# Side-chain replacements in a nanobody designed against COMM domain-containing protein 3

The target was COMM domain-containing protein 3 from *Dictyostelium discoideum*.

Target sequence: MNLSEDVLKGIETLSDEKLINDSVFKHIIDTCFLVILKKKTESDLFDNKAVSSVDTIALKQTFSAFIVFILESMKINYDQSSISDLLEEHKLSSSRIDFISNYFKEYRVAIRKHLSVTNFHFPHIIDVNWRLDLFMKSNAVEKLNTPVYLINLTTEQEENVKGKVQFAATLDQLQDLVFKLRDAQKQIERSSIKS

Starting nanobody, numbered sequentially along its chain: EVQLVESGGGVVQPGRSLRLSCAASGFTFSNYFIHWVRQAPGKGLEWIGNITLFGSTDYNPSLKSLVTISRDDSTNTLYLQMNSLRAEDTAIYYCARGSFTDSSGTLSPDEYWGKGTLVTVSS

A model of the two together, with the target as the first chain:
């Protein structure tokens, strides 16, 4: 498993029982799994009075690190013993490892199904908003003030159900997206002419 | 030995409320996800919902306004509160220990199930 140092540091923060007490720990784990399954949102992480004792930046870093850990574990199909061994290596207590393992055992199949492409009716994009922002946060890459486009797509499904798709992209990523969309459009046009 | 015993079923009039209980024994109740599931006459199993080990609830979207699940780890008991019952809510109601998920849940028949409790909604 290839986890960045920032992700591993965030996982090790979950072992610090003085910084992250058991109530906060359980809340973080519960929220991580339910956010991946779209049963909760990231704002639910902050809707618990117990987390007020924890630095907001550290809380978000640990939360984000554990989400990445869950997703990478699913990507490489990590078994329960491998998950437990990694968590023990990063100093989590046996009780905390058991709690995490019970969530993996419960939600492994559901998360895989959620991450797999299922039959999905594509929403229609009806509006696009964007802004250029500066990347102010450093992780493994120390590129402060890196330009990032914050893209907001307003969507509508067939029954007038409106939704939003929000993502961030660098200029290079946005150009690649545009190229791929243009290529897909050309393929659709060729199929129509061939009929 | 692992046991799950449902109770609280019976005949009830439409529009009324009913609370079902699931008494657990033979395992450490606080370490396991327990689900409510029902089976209407002549139909397949329908997942109702669960409550997480931290207390977050998750319900079948079609039943969300009807049901509330709670757990009491001190008495090893899971509860299902049902409100505004309708004739189509007539079913055998089960609690089950297993790795199930929301409406995508194919229930594992090899996990631990109770015998069920019959709820009949009839005028």
């Amino acid at each position: 498993m290839n986890l960045s140092e920032d992700v591993l540091k965030g996982i090790e923060t979950l072992s610090d029982e003085k910084l992250i007490n058991d109530s906060v720990f359980k809340h973080i784990i519960d929220t991580c799994f339910l956010v991946i399954l779209k049963k909760k949102t990231e704002s639910d992480l902050f809707d618990n009075k117990a987390v007020s004792s924890v630095d907001t930046i550290a809380l978000k870093q640990t939360f984000s690190a554990f989400i990445v850990f869950i997703l990478e574990s699913m990507k490489i199909n990590y078994d329960q013993s491998s998950i437990s061994d990694l968590l023990e290596e990063h100093k989590l207590s046996s009780s905390r490892i058991d709690f995490i393992s019970n969530y993996f055992k419960e939600y492994r199949v559901a998360i895989r199904k959620h991450l797999s492409v299922t039959n999905f009716h594509f929403p229609h994009i009806i509006d696009v908003n964007w802004r250029l922002d500066l990347f102010m946060k450093s992780n493994a890459v120390e590129k402060l003030n890196t330009p990032v486009y914050l893209i907001n797509l307003t969507t509508e499904q067939e029954e007038n159900v409106k939704g939003k798709v929000q993502f961030a992209a660098t200029l290079d990523q946005l150009q690649d997206l545009v190229f791929k969309l243009r290529d897909a459009q050309k393929q659709i046009e060729r199929s129509s002419i061939k009929s | 030995e692992v046991q799950l015993v449902e109770s609280g079923g019976g005949v009830v009039q439409p529009g009324r409320s009913l609370r079902l209980s699931c008494a657990a024994s033979g395992f450490t109740f606080s370490n396991y996800f327990i689900h409510w599931v029902r089976q209407a006459p002549g139909k397949g199993l329908e997942w109702i919902g669960n409550i997480t080990l931290f207390g977050s609830t998750d319900y079948n979207p079609s039943l969300k306004s009807l049901v509330t699940i709670s757990r009491d780890d001190s008495t090893n008991t899971l509860y299902l509160q049902m409100n505004s019952l309708r004739a189509e809510d007539t079913a055998i109601y089960y609690c089950a220990r297993g790795s199930f998920t929301d409406s995508s849940g194919t229930l594992s028949p090899d996990e631990y199930w109770g015998k069920g409790t019959l709820v009949t909604v009839s005028s």

All structures and binding effects described here were computed rather than measured.

## 1. F54A/S103D

In the nanobody's CDR2, F54 lay against target K26, H27 and D30, with a backbone hydrogen bond to target Y103. In CDR3, S103 had no stable partner. Computed binding went up slightly, and this design became the running best. A54 kept those contacts except H27, while D103 remained unengaged. The aromatic ring therefore seemed dispensable, although neither replacement could be credited alone.

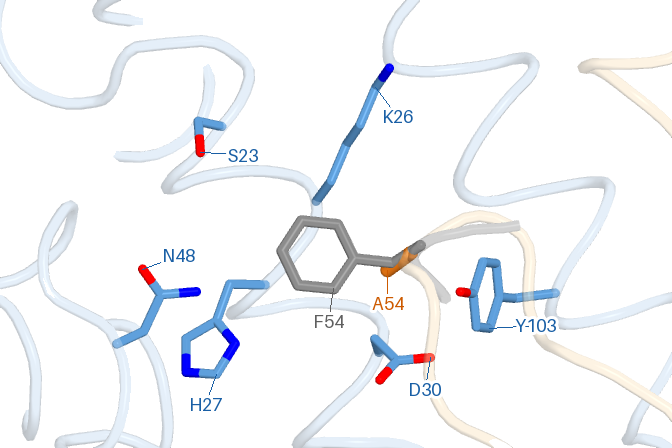
F54A near target K26, H27, D30 and Y103, with the old side chain gray, the new one orange and target residues blue. In every panel, a dashed line is a polar contact in that particular model; only those that persist from model to model count as bonds in the text.

## 2. S56M

S56 in CDR2 formed hydrogen bonds with target D30 and K40. With methionine there, computed binding went down sharply, and serine was retained. The complex could not be modelled reliably, but a long, nonpolar side chain probably could not substitute for a small hydroxyl beside these charged residues.

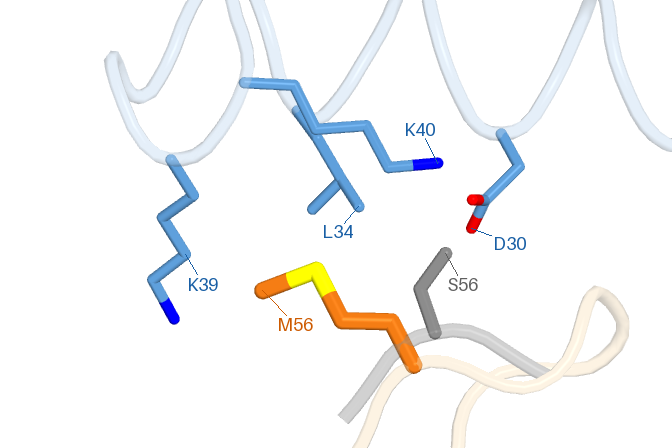
S56M with target D30, L34, K39 and K40.

## 3. F33H/A54V

F33 in CDR1 rested on target Y103, E106 and Y107, while nanobody A54 contacted target K26, D30 and Y103. Computed binding fell steeply, and neither replacement was kept. H33 lost Y107, and V54 reached target F99 but lost the backbone hydrogen bond to Y103. Either the smaller, more polar ring or the branched valine could have been responsible.

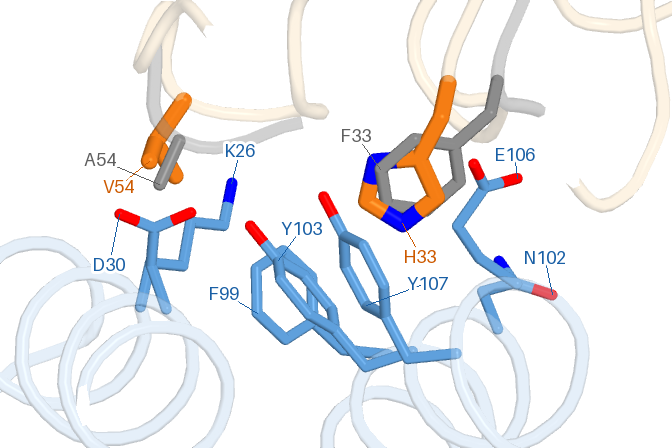
F33H/A54V with target K26, D30, F99, Y103, E106 and Y107.

## 4. I34M/S99A

I34 in CDR1 made no consistent target contact, and S99 in CDR3 hydrogen-bonded to the backbone of target K105. Computed binding was essentially unchanged, so the running best stood. M34 also lacked a partner, while A99 made a backbone hydrogen bond to target E106. The replacements could have been neutral or could have offset each other.

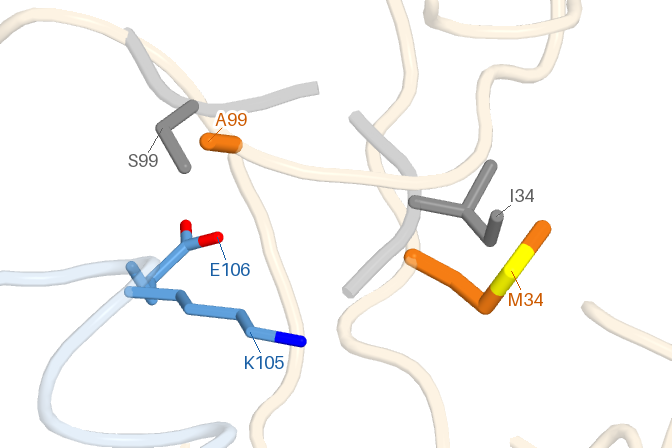
I34M/S99A with target K105 and E106.

## 5. S99A

Nanobody S99, bonded to the backbone of target K105, was next replaced alone. Computed binding edged up, and S99A was carried forward. Alanine packed against target E106, suggesting that a methyl group suited this helical surface a little better than a hydroxyl. I34M may have masked this small gain in the preceding design.

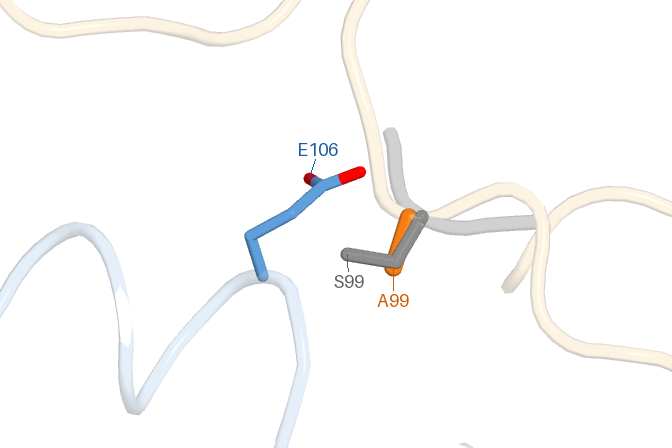
S99A beside target E106, with the previous nanobody superimposed on the new pose.

## 6. T101V

In the running best, T101 of CDR3 leaned on target V109. Computed binding went up with valine, which joined the running best. V101 kept that contact, and neighbouring F100 gained packing against target K39 and backbone hydrogen bonds with target E106. Exchanging a hydroxyl for a methyl probably matched the nonpolar V109 better and helped seat the loop.

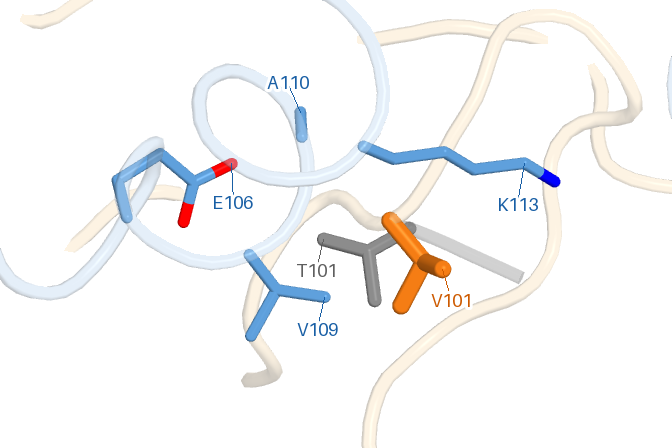
T101V with target E106, V109, A110 and K113.

## 7. F100Y

F100 in CDR3 contacted target K39, Y107 and A110, while its backbone bonded to target E106. Computed binding went down, and phenylalanine stayed. Y100 lay against target V109 and A110 instead, and nanobody D103 lost a salt bridge it had by then formed with K39. The added hydroxyl apparently did not fit the ring's former site.

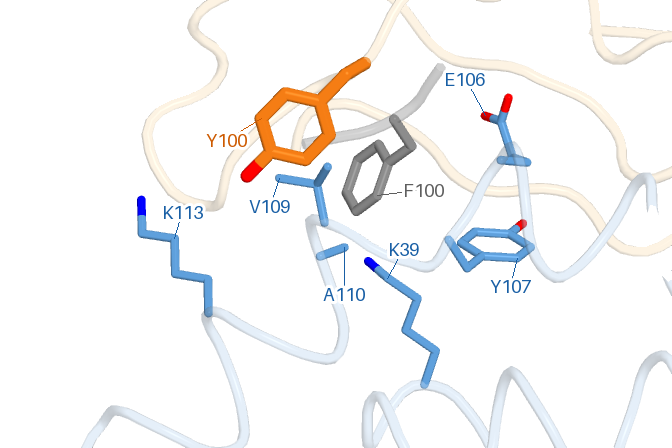
F100Y with target K39, E106, Y107, V109 and A110.

## 8. L53M

L53 in CDR2 sat against the rings of target F99 and Y103. Methionine lowered computed binding and was not kept. It preserved both contacts and added target N102, but nanobody D58 and F100 no longer packed against target K39. The longer, more flexible chain may have disturbed the fit elsewhere.

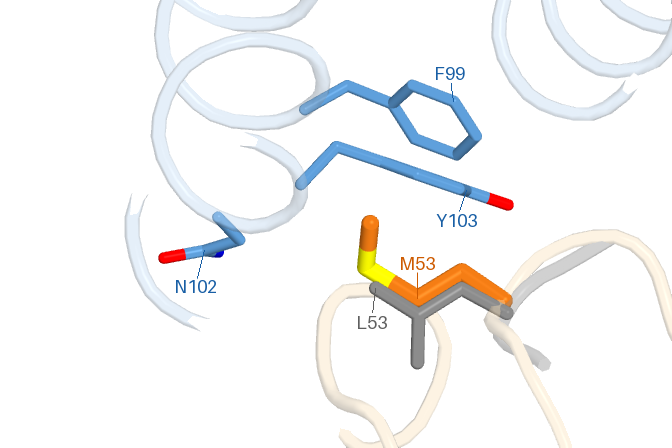
L53M with target F99, N102 and Y103.

## 9. H35Y

H35 in CDR1 formed a hydrogen bond with target E106. Computed binding dropped below that of the running best, which was retained. Y35 still bonded to E106 and also pressed against it, while nanobody A99 lost its packing there and F100 its backbone-to-backbone bond. The larger ring probably crowded CDR3.

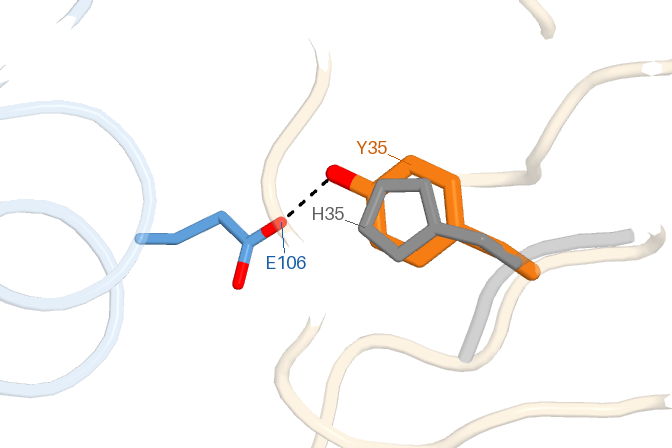
H35Y beside target E106.

## 10. F100R

Arginine replaced nanobody F100, whose ring lay among target K39, Y107 and A110. Computed binding declined, and the design was set aside. R100 only grazed target E106 and V109, and nanobody D102 lost a salt bridge to target K113. A flexible, positive side chain seemed a poor substitute for a nonpolar ring, especially near a lysine.

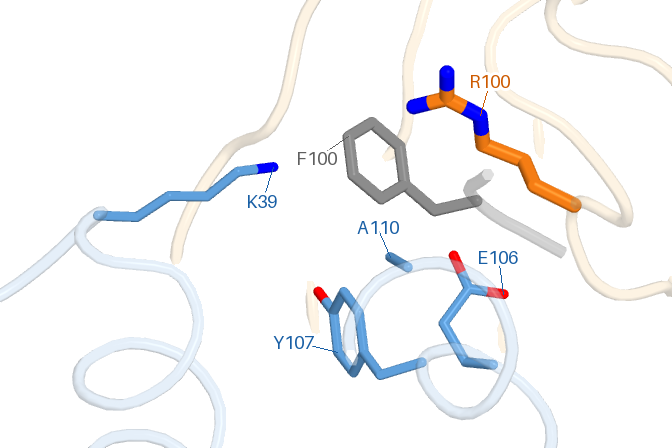
F100R with target K39, E106, Y107 and A110.

## 11. F100D

The same ring, in contact with target K39, Y107 and A110, was exchanged for aspartate. Computed binding went down here too, leaving F100 in place. D100 found no lasting partner, and the nanobody shifted on the target. Together, the replacements at this position suggested a preference for a ring without polar groups.

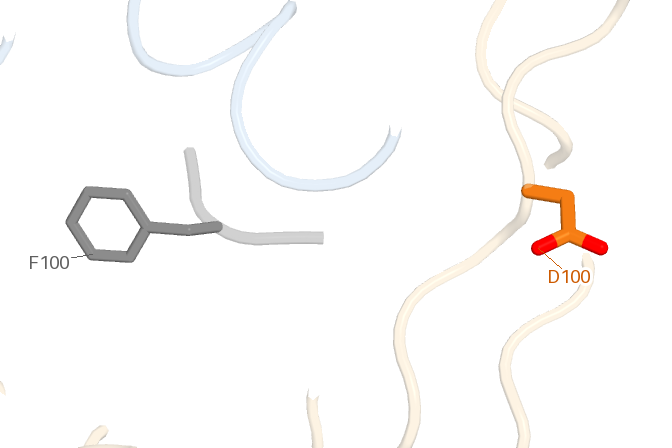
F100D, with the previous nanobody superimposed on the new pose.

## 12. D58Y

D58 in CDR2 lay against target K39 and formed a salt bridge with it. The replacement brought computed binding down and was dropped. Y58 still touched K39 and hydrogen-bonded to it, which implied that a neutral partner could not make up for the lost charge pairing.

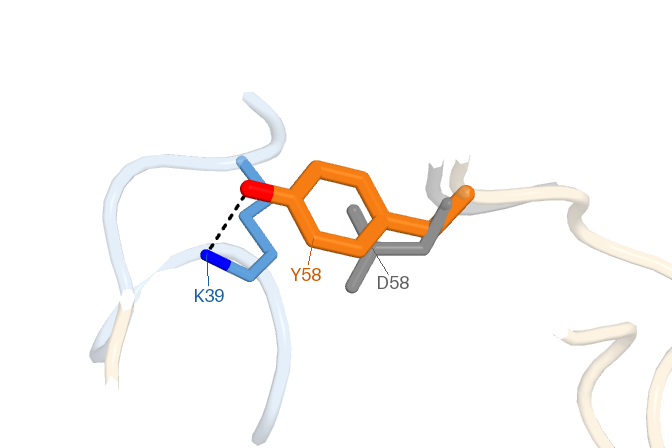
D58Y beside target K39.

## 13. V101A

V101 in CDR3 rested on target V109. With alanine, computed binding fell, so valine remained. A101 merely brushed target E106, and nanobody F100 lost its contact with target K39 and its backbone-to-backbone bond with E106. Read alongside T101V, this suggested that both bulk and nonpolar character mattered here.

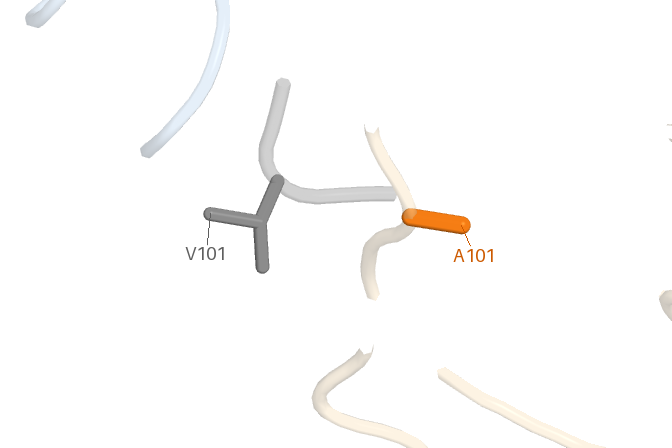
V101A, with the previous nanobody overlaid on the new pose.

## 14. A54M

A54 in CDR2 touched target K26 and D30, with its backbone bonded to target Y103. Computed binding went far down, and alanine was kept. M54 preserved these contacts and added target H27, but nanobody F100 lost its packing against target K39 and its bonds to target E106. Neither size nor local contacts explained so large a loss, since phenylalanine had touched the same residues at little apparent cost.

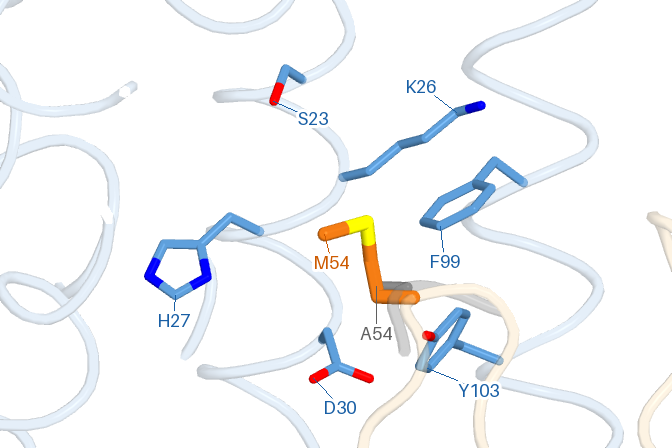
A54M with target K26, H27, D30 and Y103.

## 15. G98K

G98 in CDR3 made only glancing contact with target E106. Lysine sent computed binding down and was not adopted. Despite its opposite charge, K98 hardly engaged E106, while nanobody A99 and F100 lost contacts and D103 approached the like-charged target D79. A long side chain in place of glycine may have reshaped the loop.

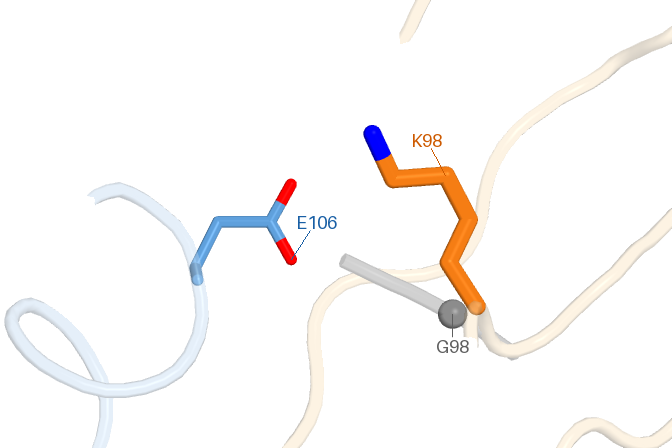
G98K beside target E106.

## 16. N50H

N50 in CDR2 lightly touched target E106 and Y107. Computed binding held about level, and the running best was unchanged. H50 formed a hydrogen bond to Y107, whose benefit may have been offset by the cost of removing water from the polar groups.

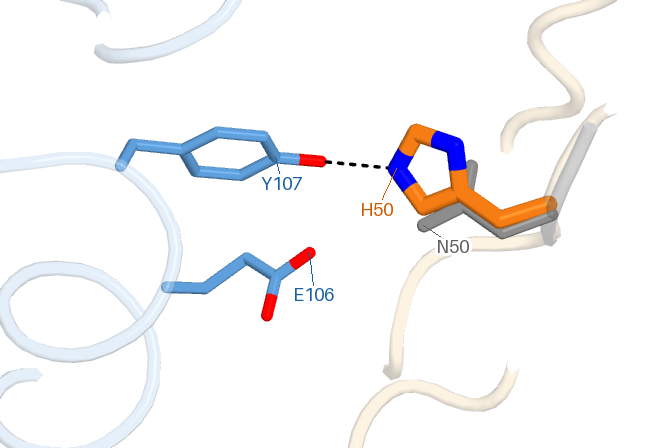
N50H with target E106 and Y107.

## The overall best and the target's preferences

The overall best was design 6, carrying F54A/S99A/T101V/S103D. Its computed binding was far above that of the starting nanobody, and its interface was predicted with confidence.

Final sequence: EVQLVESGGGVVQPGRSLRLSCAASGFTFSNYFIHWVRQAPGKGLEWIGNITLAGSTDYNPSLKSLVTISRDDSTNTLYLQMNSLRAEDTAIYYCARGAFVDDSGTLSPDEYWGKGTLVTVSS

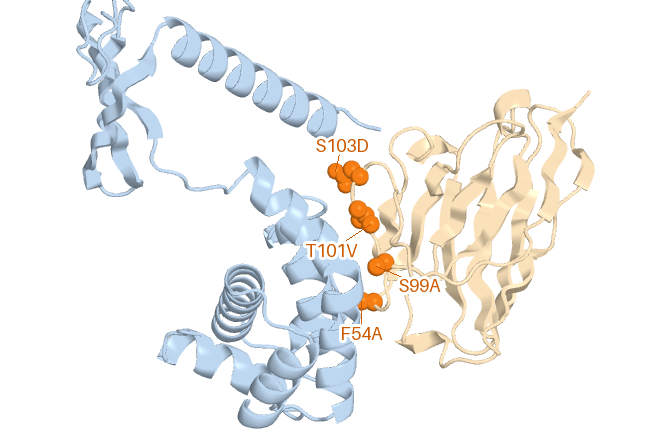
The final complex, with the target pale blue, the nanobody pale orange and side chains that differ from the start as orange spheres.

On the target's helices, the predictions favored closely fitted nonpolar side chains. Nanobody F33 and L53 covered the aromatic patch of target F99, Y103 and Y107, and A54 sat against target K26 and D30. In CDR3, A99 met target E106, F100 spanned target Y107, A110 and the loop residue K39, and V101 met target V109.

Around this packing, they favored compact hydrogen-bonding residues, with nanobody H35 at target E106, T52 at target D30, and S56 at target D30 and K40. Acidic side chains complemented the target's lysines, D58 and D103 pairing with K39 and D102 with K113, although only D58 was tested alone.

The predictions argued against polar or charged replacements at nanobody position 100, shortening V101, removing the charge of D58, methionine at 53, 54 or 56, tyrosine at 35 and lysine at 98. An added local contact generally did not raise computed binding when CDR3 lost contacts in exchange.